# Mutating a nanobody against an NTF2 family protein

The target was a nuclear transport factor 2 (NTF2) family protein from Priestia megaterium, or possibly one domain of it.

Target sequence: MNYLPLSIGGFFQFANDNNYKNFMGVFTKDAYVFDEKKKIKGIEAIEKWSENAIFNPNVKFKIKNYTEQGDRITVTVEVDGDFDKTDLPSPLLIDHRFKLRSGKIEELICSETKHITS

The binder was a nanobody of 126 residues, numbered here sequentially along the chain rather than by an antibody scheme.

Starting sequence: QVQLQESGGGLVAAGGSLRLSCAASGNSLKLYNIGWYRQAPGKERELVASILFYGMTNYADSVKGRFTISRDNAKNTVYLAMASLKPEDTAVYYCAAMKYDVDNDDVNDEANYDYWGQGTQVTVSS

Computed backbone of the complex, before any changes:
């Protein structure tokens, strides 16, 4: 049976459930997030990032697809929430590219999903 | 800390349908991975379907396309909808729960499922 590693599934599910404690538990202590050209390193910075990017704007994720390439897992999610959607695609699709260490998230890179338009 | 109770088993003709329920008490199933296991006479217990705490489902090849697992967290209940039943589906069906643990993600290992129901008999006649 195929499934996402529990830390990756937990990242999205705990965000959706506003489960702050278990959300932070999916990361390694030295984890790194790259979002909107900003580097966010370490648990304290990631906690602030998640408050601003996920929890305060009430972001909800719907997993659409995932792929594995080497030691990376890319999850494409549909994203909605309490943010300005002017000039954003509908639906908004964001790729989350994860690298794990010992089952926890060591690295996360967020980018807007590129679509093939033809 | 979680008590599981299966219901919905019984006798059904081949080609028929049944829906099993697994009601939980004592704690919410929200942070649990849930498996439906079955054991036919003279056979080892096998995992037939699972639903992970984040919603992903998996099925044994023998039941793919015929069985559907689902969960209703508001009712603290997991379901197994069984269609196109065959005599080979005759077994005692068990609901089992494994608490989410970020450090242990072997959700296919029966030994990681700490909580089990008593089982419900499904008998499919030809």
């Amino acid at each position: 049976m195929n499934y996402l590693p529990l830390s990756i599934g937990g990242f999205f599910q705990f965000a959706n459930d506003n489960n702050y404690k278990n959300f932070m538990g999916v990361f390694t202590k030295d984890a790194y997030v790259f979002d909107e050209k900003k580097k966010i390193k370490g648990i304290e910075a990631i906690e602030k990032w998640s408050e601003n990017a996920i929890f305060n704007p009430n972001v909800k994720f719907k997993i659409k697809n995932y792929t594995e390439q080497g030691d990376r897992i890319t999850v494409t999610v549909e994203v909605d929430g309490d943010f300005d959607k002017t000039d954003l695609p509908s639906p908004l699709l964001i790729d989350h590219r994860f690298k794990l260490r010992s089952g926890k998230i060591e690295e996360l890179i967020c980018s807007e999903t590129k679509h093939i338009t033809s | 800390q979680v008590q599981l109770q299966e219901s919905g088993g019984g006798l059904v003709a081949a080609g028929g349908s049944l829906r099993l329920s697994c009601a939980a008490s004592g704690n919410s199933l929200k942070l649990y991975n849930i498996g439906w296991y079955r054991q036919a006479p003279g056979k080892e217990r096998e995992l037939v379907a699972s639903i992970l705490f984040y919603g992903m489902t998996n099925y044994a090849d023998s039941v793919k396309g015929r069985f559907t697992i689902s969960r209703d967290n508001a009712k603290n209940t997991v379901y197994l909808a069984m269609a196109s039943l065959k005599p080979e589906d005759t077994a005692v069906y068990y609901c089992a729960a494994m608490k989410y643990d970020v450090d242990n993600d072997d959700v296919n290992d029966e030994a990681n499922y700490d909580y089990w129901g008593q089982g419900t008999q499904v008998t499919v006649s030809s």

The site on the target comprised the N-terminal loop from Met1 to Leu4, helical residues including Leu6, Ser7, Gly9, Gly10, Gln13, Phe14 and Asp17, and the strand residues Tyr66 and Lys104. All three of the nanobody's binding loops, CDR1, CDR2 and CDR3, reached it.

Every structure and binding effect described here was computed, not measured. Each variant was made from the current lead, the best design up to that point, and compared with it.

## Met56Leu

Binder Met56, in CDR2, lay against the target's Tyr3, Leu4 and Tyr66. The Met56Leu mutation was predicted to compromise affinity severely, and no reliable complex emerged. Both side chains are hydrophobic, so shape was the likely problem: branched leucine may not fit where slender, flexible methionine did.

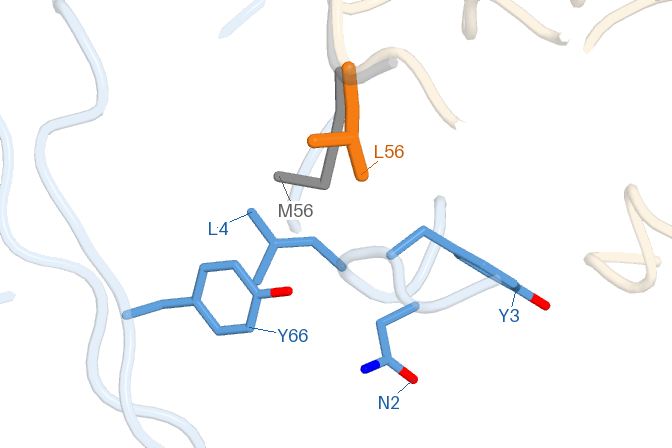
Met56Leu beside target Asn2, Tyr3, Leu4 and Tyr66, with the old side chain gray, the new one orange and target residues blue. Each close-up shows one of several predicted models, with close polar atoms joined by dashes; the discussion ignores those that don't recur across predictions.

## Asp106Phe and Asn108Leu

Binder Asp106 and Asn108, in CDR3, only grazed target Tyr3. The binder bearing Asp106Phe and Asn108Leu was predicted to stick less well than the current lead, and its placement became uncertain. Two hydrophobic groups may have unsettled this polar stretch of loop, though their effects could not be separated.

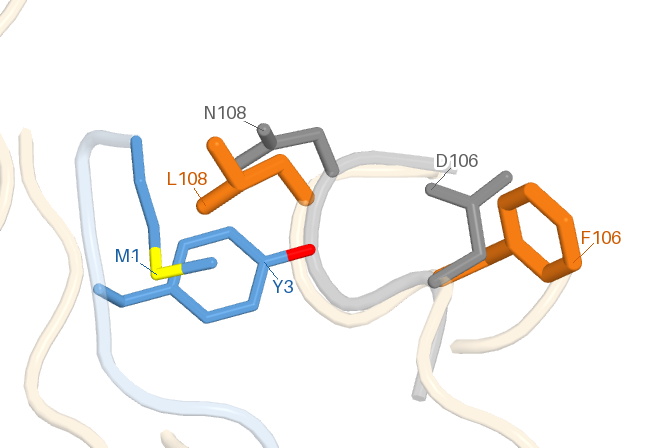
Asp106Phe and Asn108Leu near target Met1 and Tyr3.

## Leu52Phe and Tyr59Arg

In the binder's CDR2, Leu52 rested against target Tyr3, while Tyr59 had no lasting contact. Here is what Leu52Phe and Tyr59Arg did together: they lowered predicted affinity. Phe52 still met Tyr3 and Arg59 brushed target Met1, but binder Met56 lost its contact with Tyr3. The larger ring may have crowded that spot, although arginine could also have been responsible.

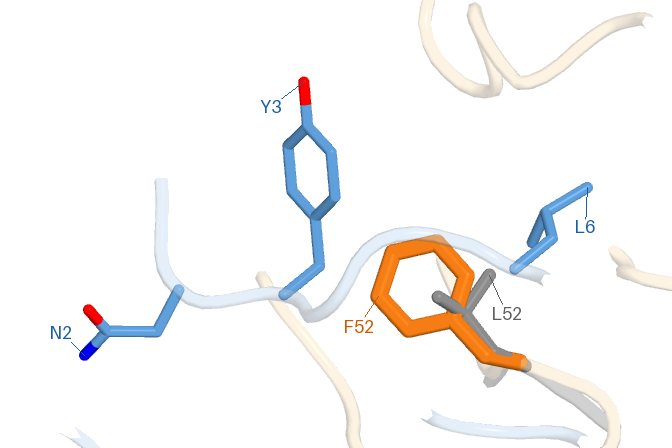
Leu52Phe beside target Asn2, Tyr3 and Leu6.

## Phe53Tyr and Asn58Gly

Binder Phe53, in CDR2, covered the target's Leu6, Gly10, Gln13 and Phe14, and binder Asn58 hydrogen-bonded to the backbone of target Asn2. The Phe53Tyr and Asn58Gly mutations sharply compromised predicted affinity, leaving no trustworthy binding arrangement. A hydroxyl may have been costly to bury against the helix, or glycine may have loosened the loop.

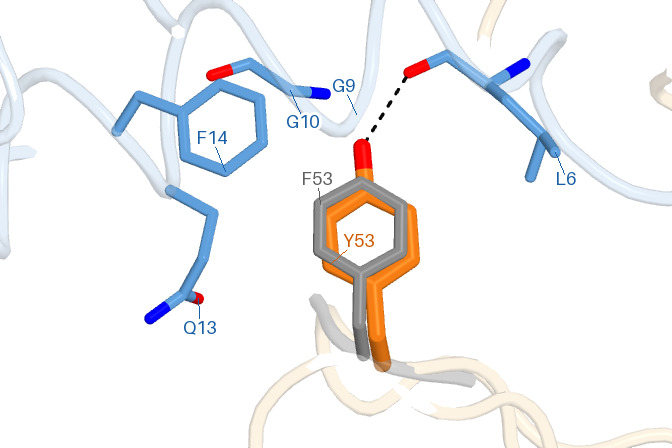
Phe53Tyr among target Leu6, Gly9, Gly10, Gln13 and Phe14.

## Val107Ile

Binder Val107, in CDR3, touched target Tyr3 and Leu6. The binder bearing Val107Ile was predicted to stick about as well as the current lead, which was retained. Isoleucine kept the contact with Tyr3 but not Leu6, so its extra carbon apparently brought no net benefit.

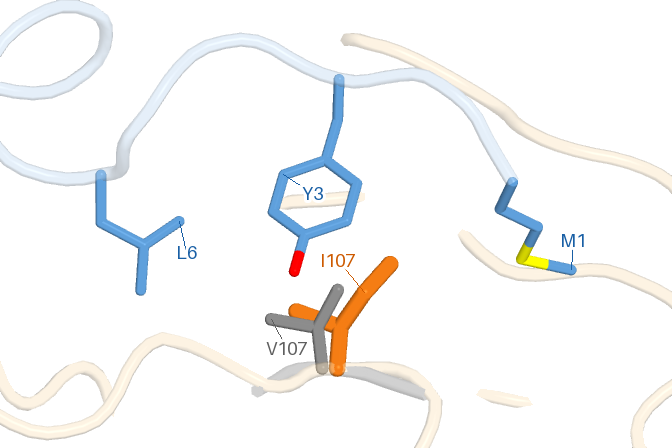
Val107Ile beside target Met1, Tyr3 and Leu6.

## Tyr100Leu

Binder Tyr100, in CDR3, leaned on the target's Leu6 and Phe14. Tyr100Leu lowered predicted affinity steeply, and the nanobody could not be placed with confidence. Leucine probably lacked the reach and flat surface that the ring offered this hydrophobic patch.

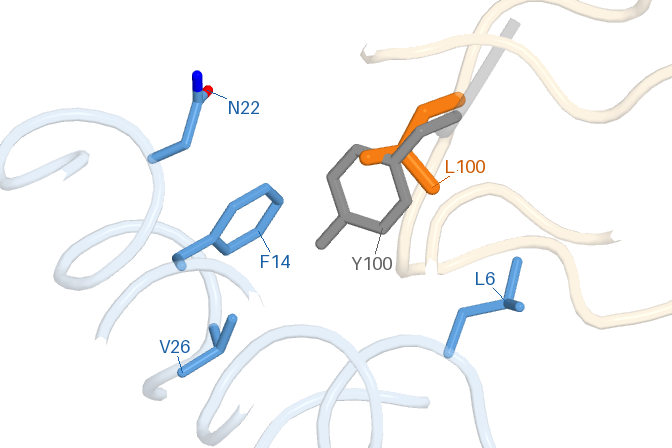
Tyr100Leu near target Leu6, Phe14, Asn22 and Val26.

## Asn108Thr

Binder Asn108 made only glancing contact with target Tyr3. The Asn108Thr mutation left predicted affinity about the same and was not carried forward. Threonine made no persistent contact, suggesting that this side chain contributed little at that stage.

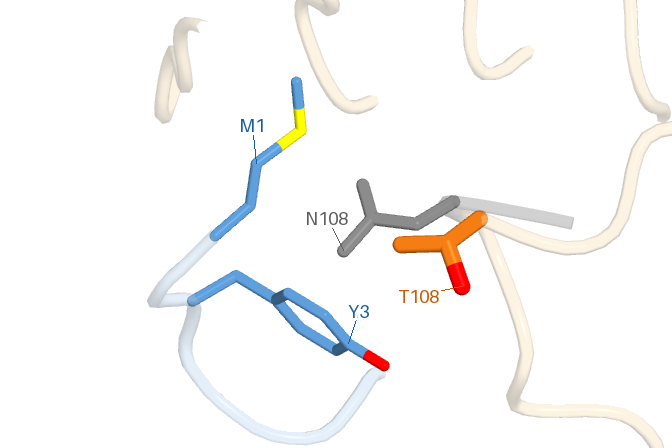
Asn108Thr near target Met1 and Tyr3.

## Tyr54Phe and Tyr59Lys

Binder Tyr54, in CDR2, touched target Leu4, Gly9 and Gln13 and hydrogen-bonded to the Leu4 backbone, while binder Tyr59 had no stable contact. The binder bearing Tyr54Phe and Tyr59Lys was predicted to stick better, and it became the current lead.

Phe54 gave up the hydrogen bond, kept the other contacts and added target Leu6. Lys59 just skimmed target Met1. Two hydrogen bonds also appeared in CDR3, from the backbone of binder Val107 to target Tyr3 and from binder Asn108 to the backbone of target Met1. Without its hydroxyl, the ring may have seated more snugly, but neither mutation was tested alone.

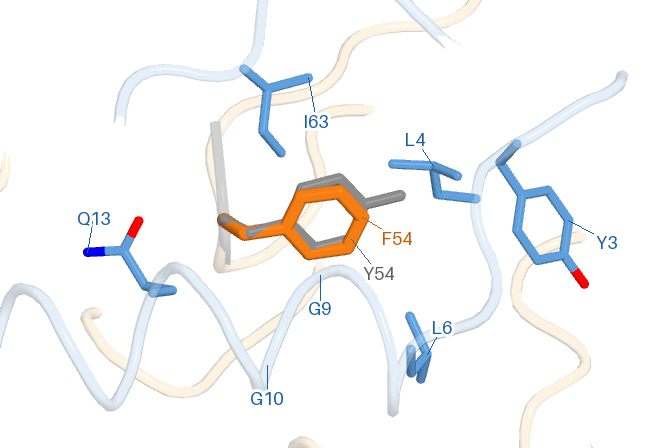
Tyr54Phe among target Tyr3, Leu4, Leu6, Gly9, Gly10, Gln13 and Ile63.

## Tyr100Phe

Binder Tyr100 still lay against target Leu6 and Phe14. Here is what Tyr100Phe did: it lowered predicted affinity. Phenylalanine kept both contacts, so they did not explain the loss. The hydroxyl seemed to matter, although no hydrogen bond from it to the target had been identified.

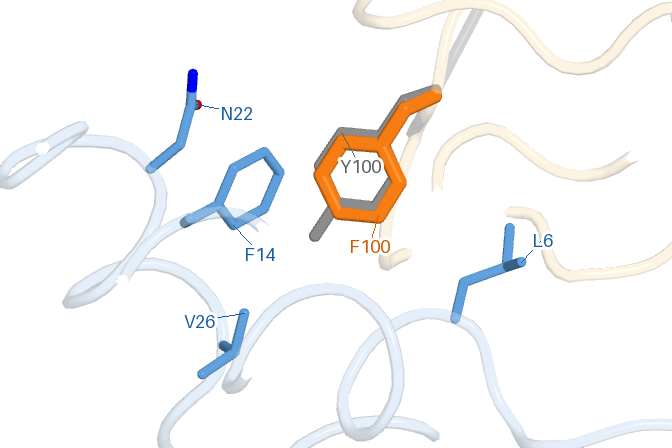
Tyr100Phe near target Leu6, Phe14, Asn22 and Val26.

## Tyr100Ile and Asp105Met

In the binder's CDR3, Tyr100 met target Leu6 and Phe14. Binder Asp105 also touched Leu6, hydrogen-bonded to that residue's backbone, and used its own backbone to bond to target Tyr3. The Tyr100Ile and Asp105Met mutations badly compromised predicted affinity, and no dependable complex was obtained. Losing the ring could have sufficed, as with Tyr100Leu, so the cost of replacing aspartate remained unknown.

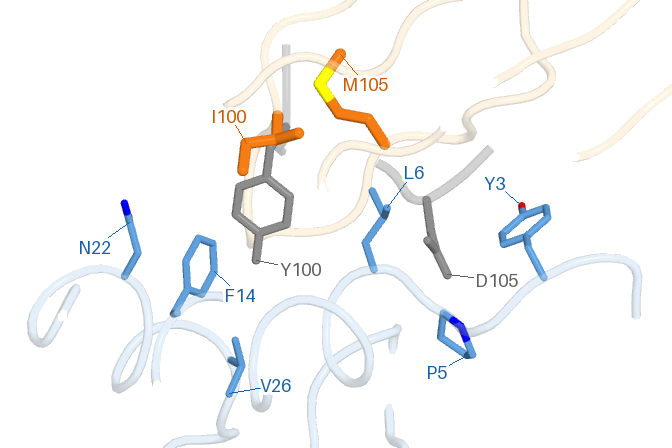
Tyr100Ile and Asp105Met near target Tyr3, Pro5, Leu6, Phe14, Asn22 and Val26.

## Leu52Lys

Binder Leu52 sat against target Tyr3. The binder bearing Leu52Lys was predicted to stick far worse than the current lead, with no clear position on the target. Lysine probably brought a charge into nonpolar surroundings. Together with the earlier Phe52 variant, this suggested a preference for a hydrophobic side chain of moderate size.

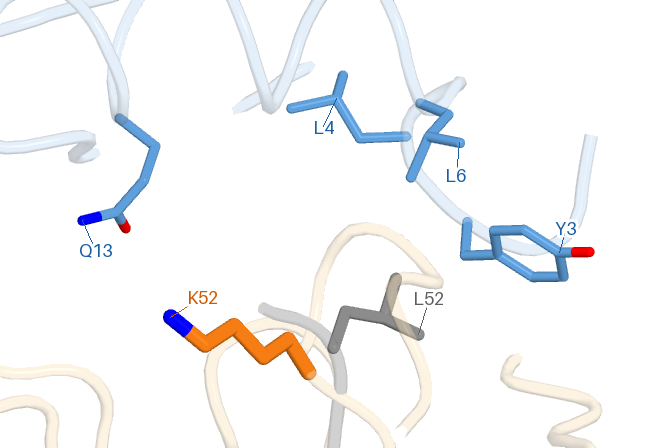
Leu52Lys near target Tyr3, Leu4, Leu6 and Gln13.

## Asn58Leu

In the current lead, binder Asn58 touched target Met1 and hydrogen-bonded to the backbone of target Asn2. Asn58Leu raised predicted affinity and was carried forward. Leucine gave up the hydrogen bond and settled against target Tyr3. Covering that aromatic ring was probably worth more than a polar bond that had to compete with water.

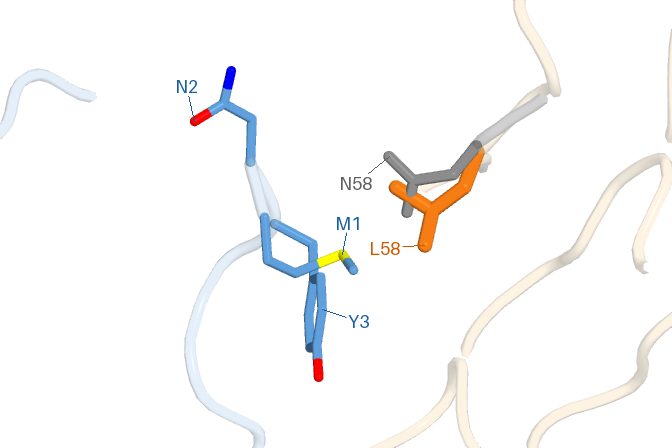
Asn58Leu beside target Met1, Asn2 and Tyr3.

## Tyr100Lys

The ring of binder Tyr100 continued to cover target Leu6 and Phe14. The Tyr100Lys mutation greatly compromised predicted affinity, and the modelled complex became unreliable. A flexible, charged chain was presumably a poor substitute for a ring on this hydrophobic surface.

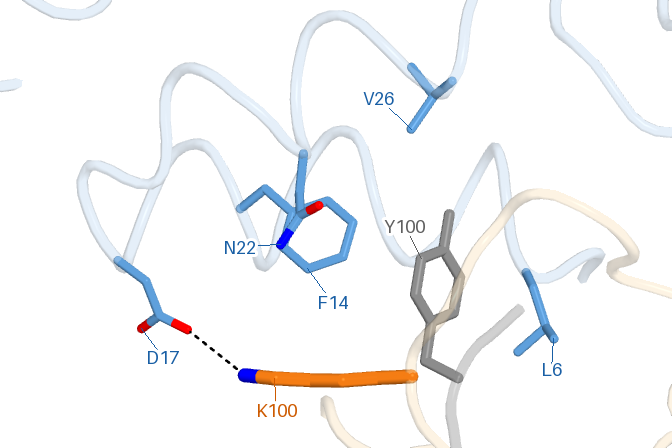
Tyr100Lys near target Leu6, Phe14, Asp17, Asn22 and Val26.

## Val102Leu

Binder Val102, in CDR3, contacted the target's Ser7 and Lys104. The binder bearing Val102Leu was predicted to stick better and took over as the current lead. Leucine kept both contacts and also reached target Leu6, so the longer side chain probably filled space that valine had left open.

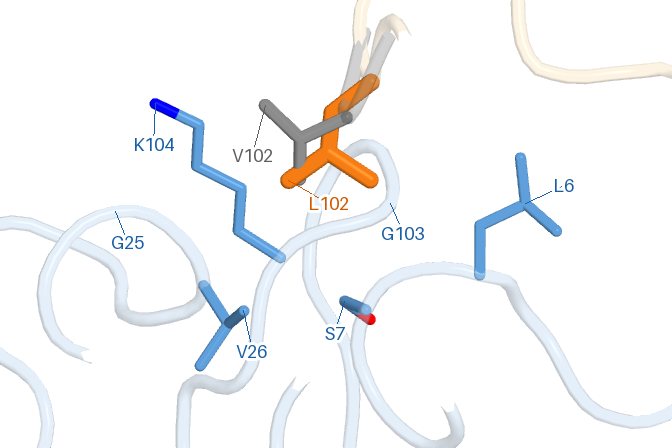
Val102Leu among target Leu6, Ser7, Gly25, Val26, Gly103 and Lys104.

## Phe54Tyr and Leu58Asn

Binder Phe54 touched target Leu4, Leu6, Gly9 and Gln13, and binder Leu58 by now touched both Met1 and Tyr3 of the target. Phe54Tyr and Leu58Asn restored the starting residues. Here is what they did: they lowered predicted affinity markedly.

Tyr54 regained its hydrogen bond to the Leu4 backbone but lost Leu6, and Asn58 touched only target Asn2. The backbone bond from binder Val107 to Tyr3 also disappeared. This supported a preference for nonpolar contact here, without showing each position's share.

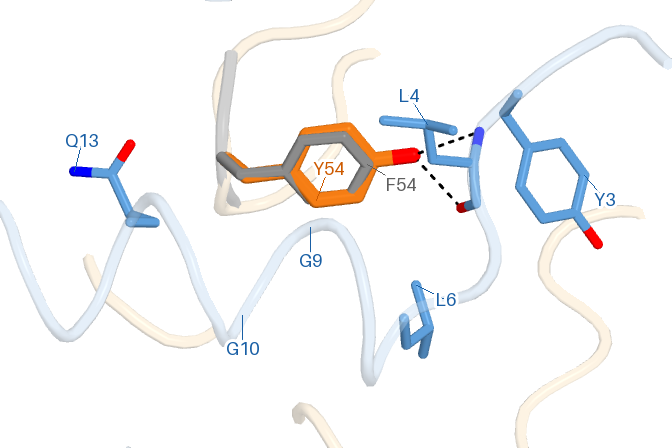
Phe54Tyr among target Tyr3, Leu4, Leu6, Gly9, Gly10 and Gln13.

## Leu31Lys

Binder Leu31, in CDR1, lay against target Phe14. The Leu31Lys mutation compromised predicted affinity. Lysine had no lasting contact with the target, probably because its charged tip favored water over the aromatic ring.

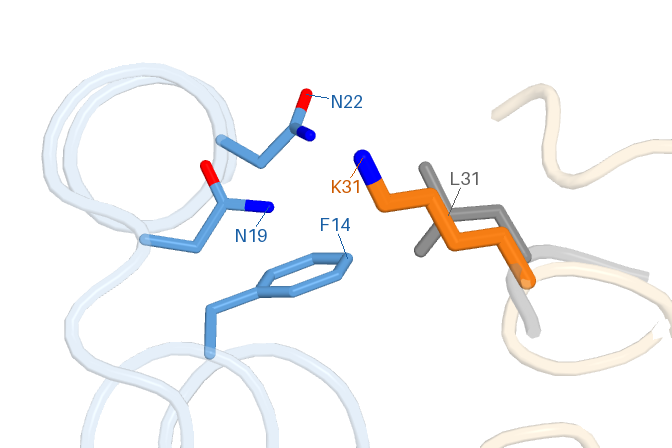
Leu31Lys near target Phe14, Asn19 and Asn22.

## The resulting design

The best design carried Tyr54Phe, Asn58Leu, Tyr59Lys and Val102Leu. It was predicted to bind far better than the starting nanobody, and its interface was modelled with confidence.

Final sequence: QVQLQESGGGLVAAGGSLRLSCAASGNSLKLYNIGWYRQAPGKERELVASILFFGMTLKADSVKGRFTISRDNAKNTVYLAMASLKPEDTAVYYCAAMKYDLDNDDVNDEANYDYWGQGTQVTVSS

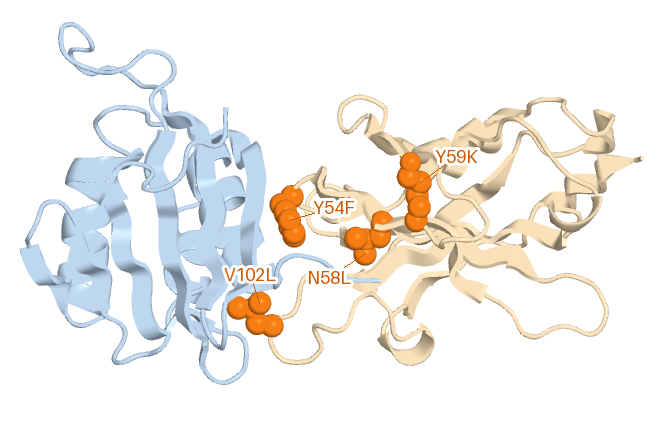
The whole final complex, with the target pale blue, the binder pale orange and the side chains that differ from the start as orange spheres.

## What this target wanted from a binder

The predictions favored close hydrophobic coverage of the target's Tyr3, Leu6 and Phe14. Around Tyr3, that meant leucines at binder positions 52 and 58, flexible methionine at 56, and valine or isoleucine at 107. Along the helix bearing Leu6 and Phe14, it meant binder Phe53, Phe54 and Tyr100, flanked by Leu31 and Leu102. The evidence for Phe53, Phe54 and the peripheral Lys59 came only from paired mutations.

Polar contacts completed the modelled interface. Binder Lys30 formed a salt bridge with target Asp17, the backbones of binder Asp105 and Val107 bonded to target Tyr3, and binder Asn108 bonded to the backbone of target Met1.

The predictions argued against lysine at binder positions 31, 52 and 100, leucine at 56, and every replacement tried for Tyr100, even phenylalanine. Added hydrophobicity was no general remedy, as the paired mutations at 106 and 108 showed. The predictions favored it where the side chain's shape suited a neighboring nonpolar surface, sometimes even at the cost of a hydrogen bond.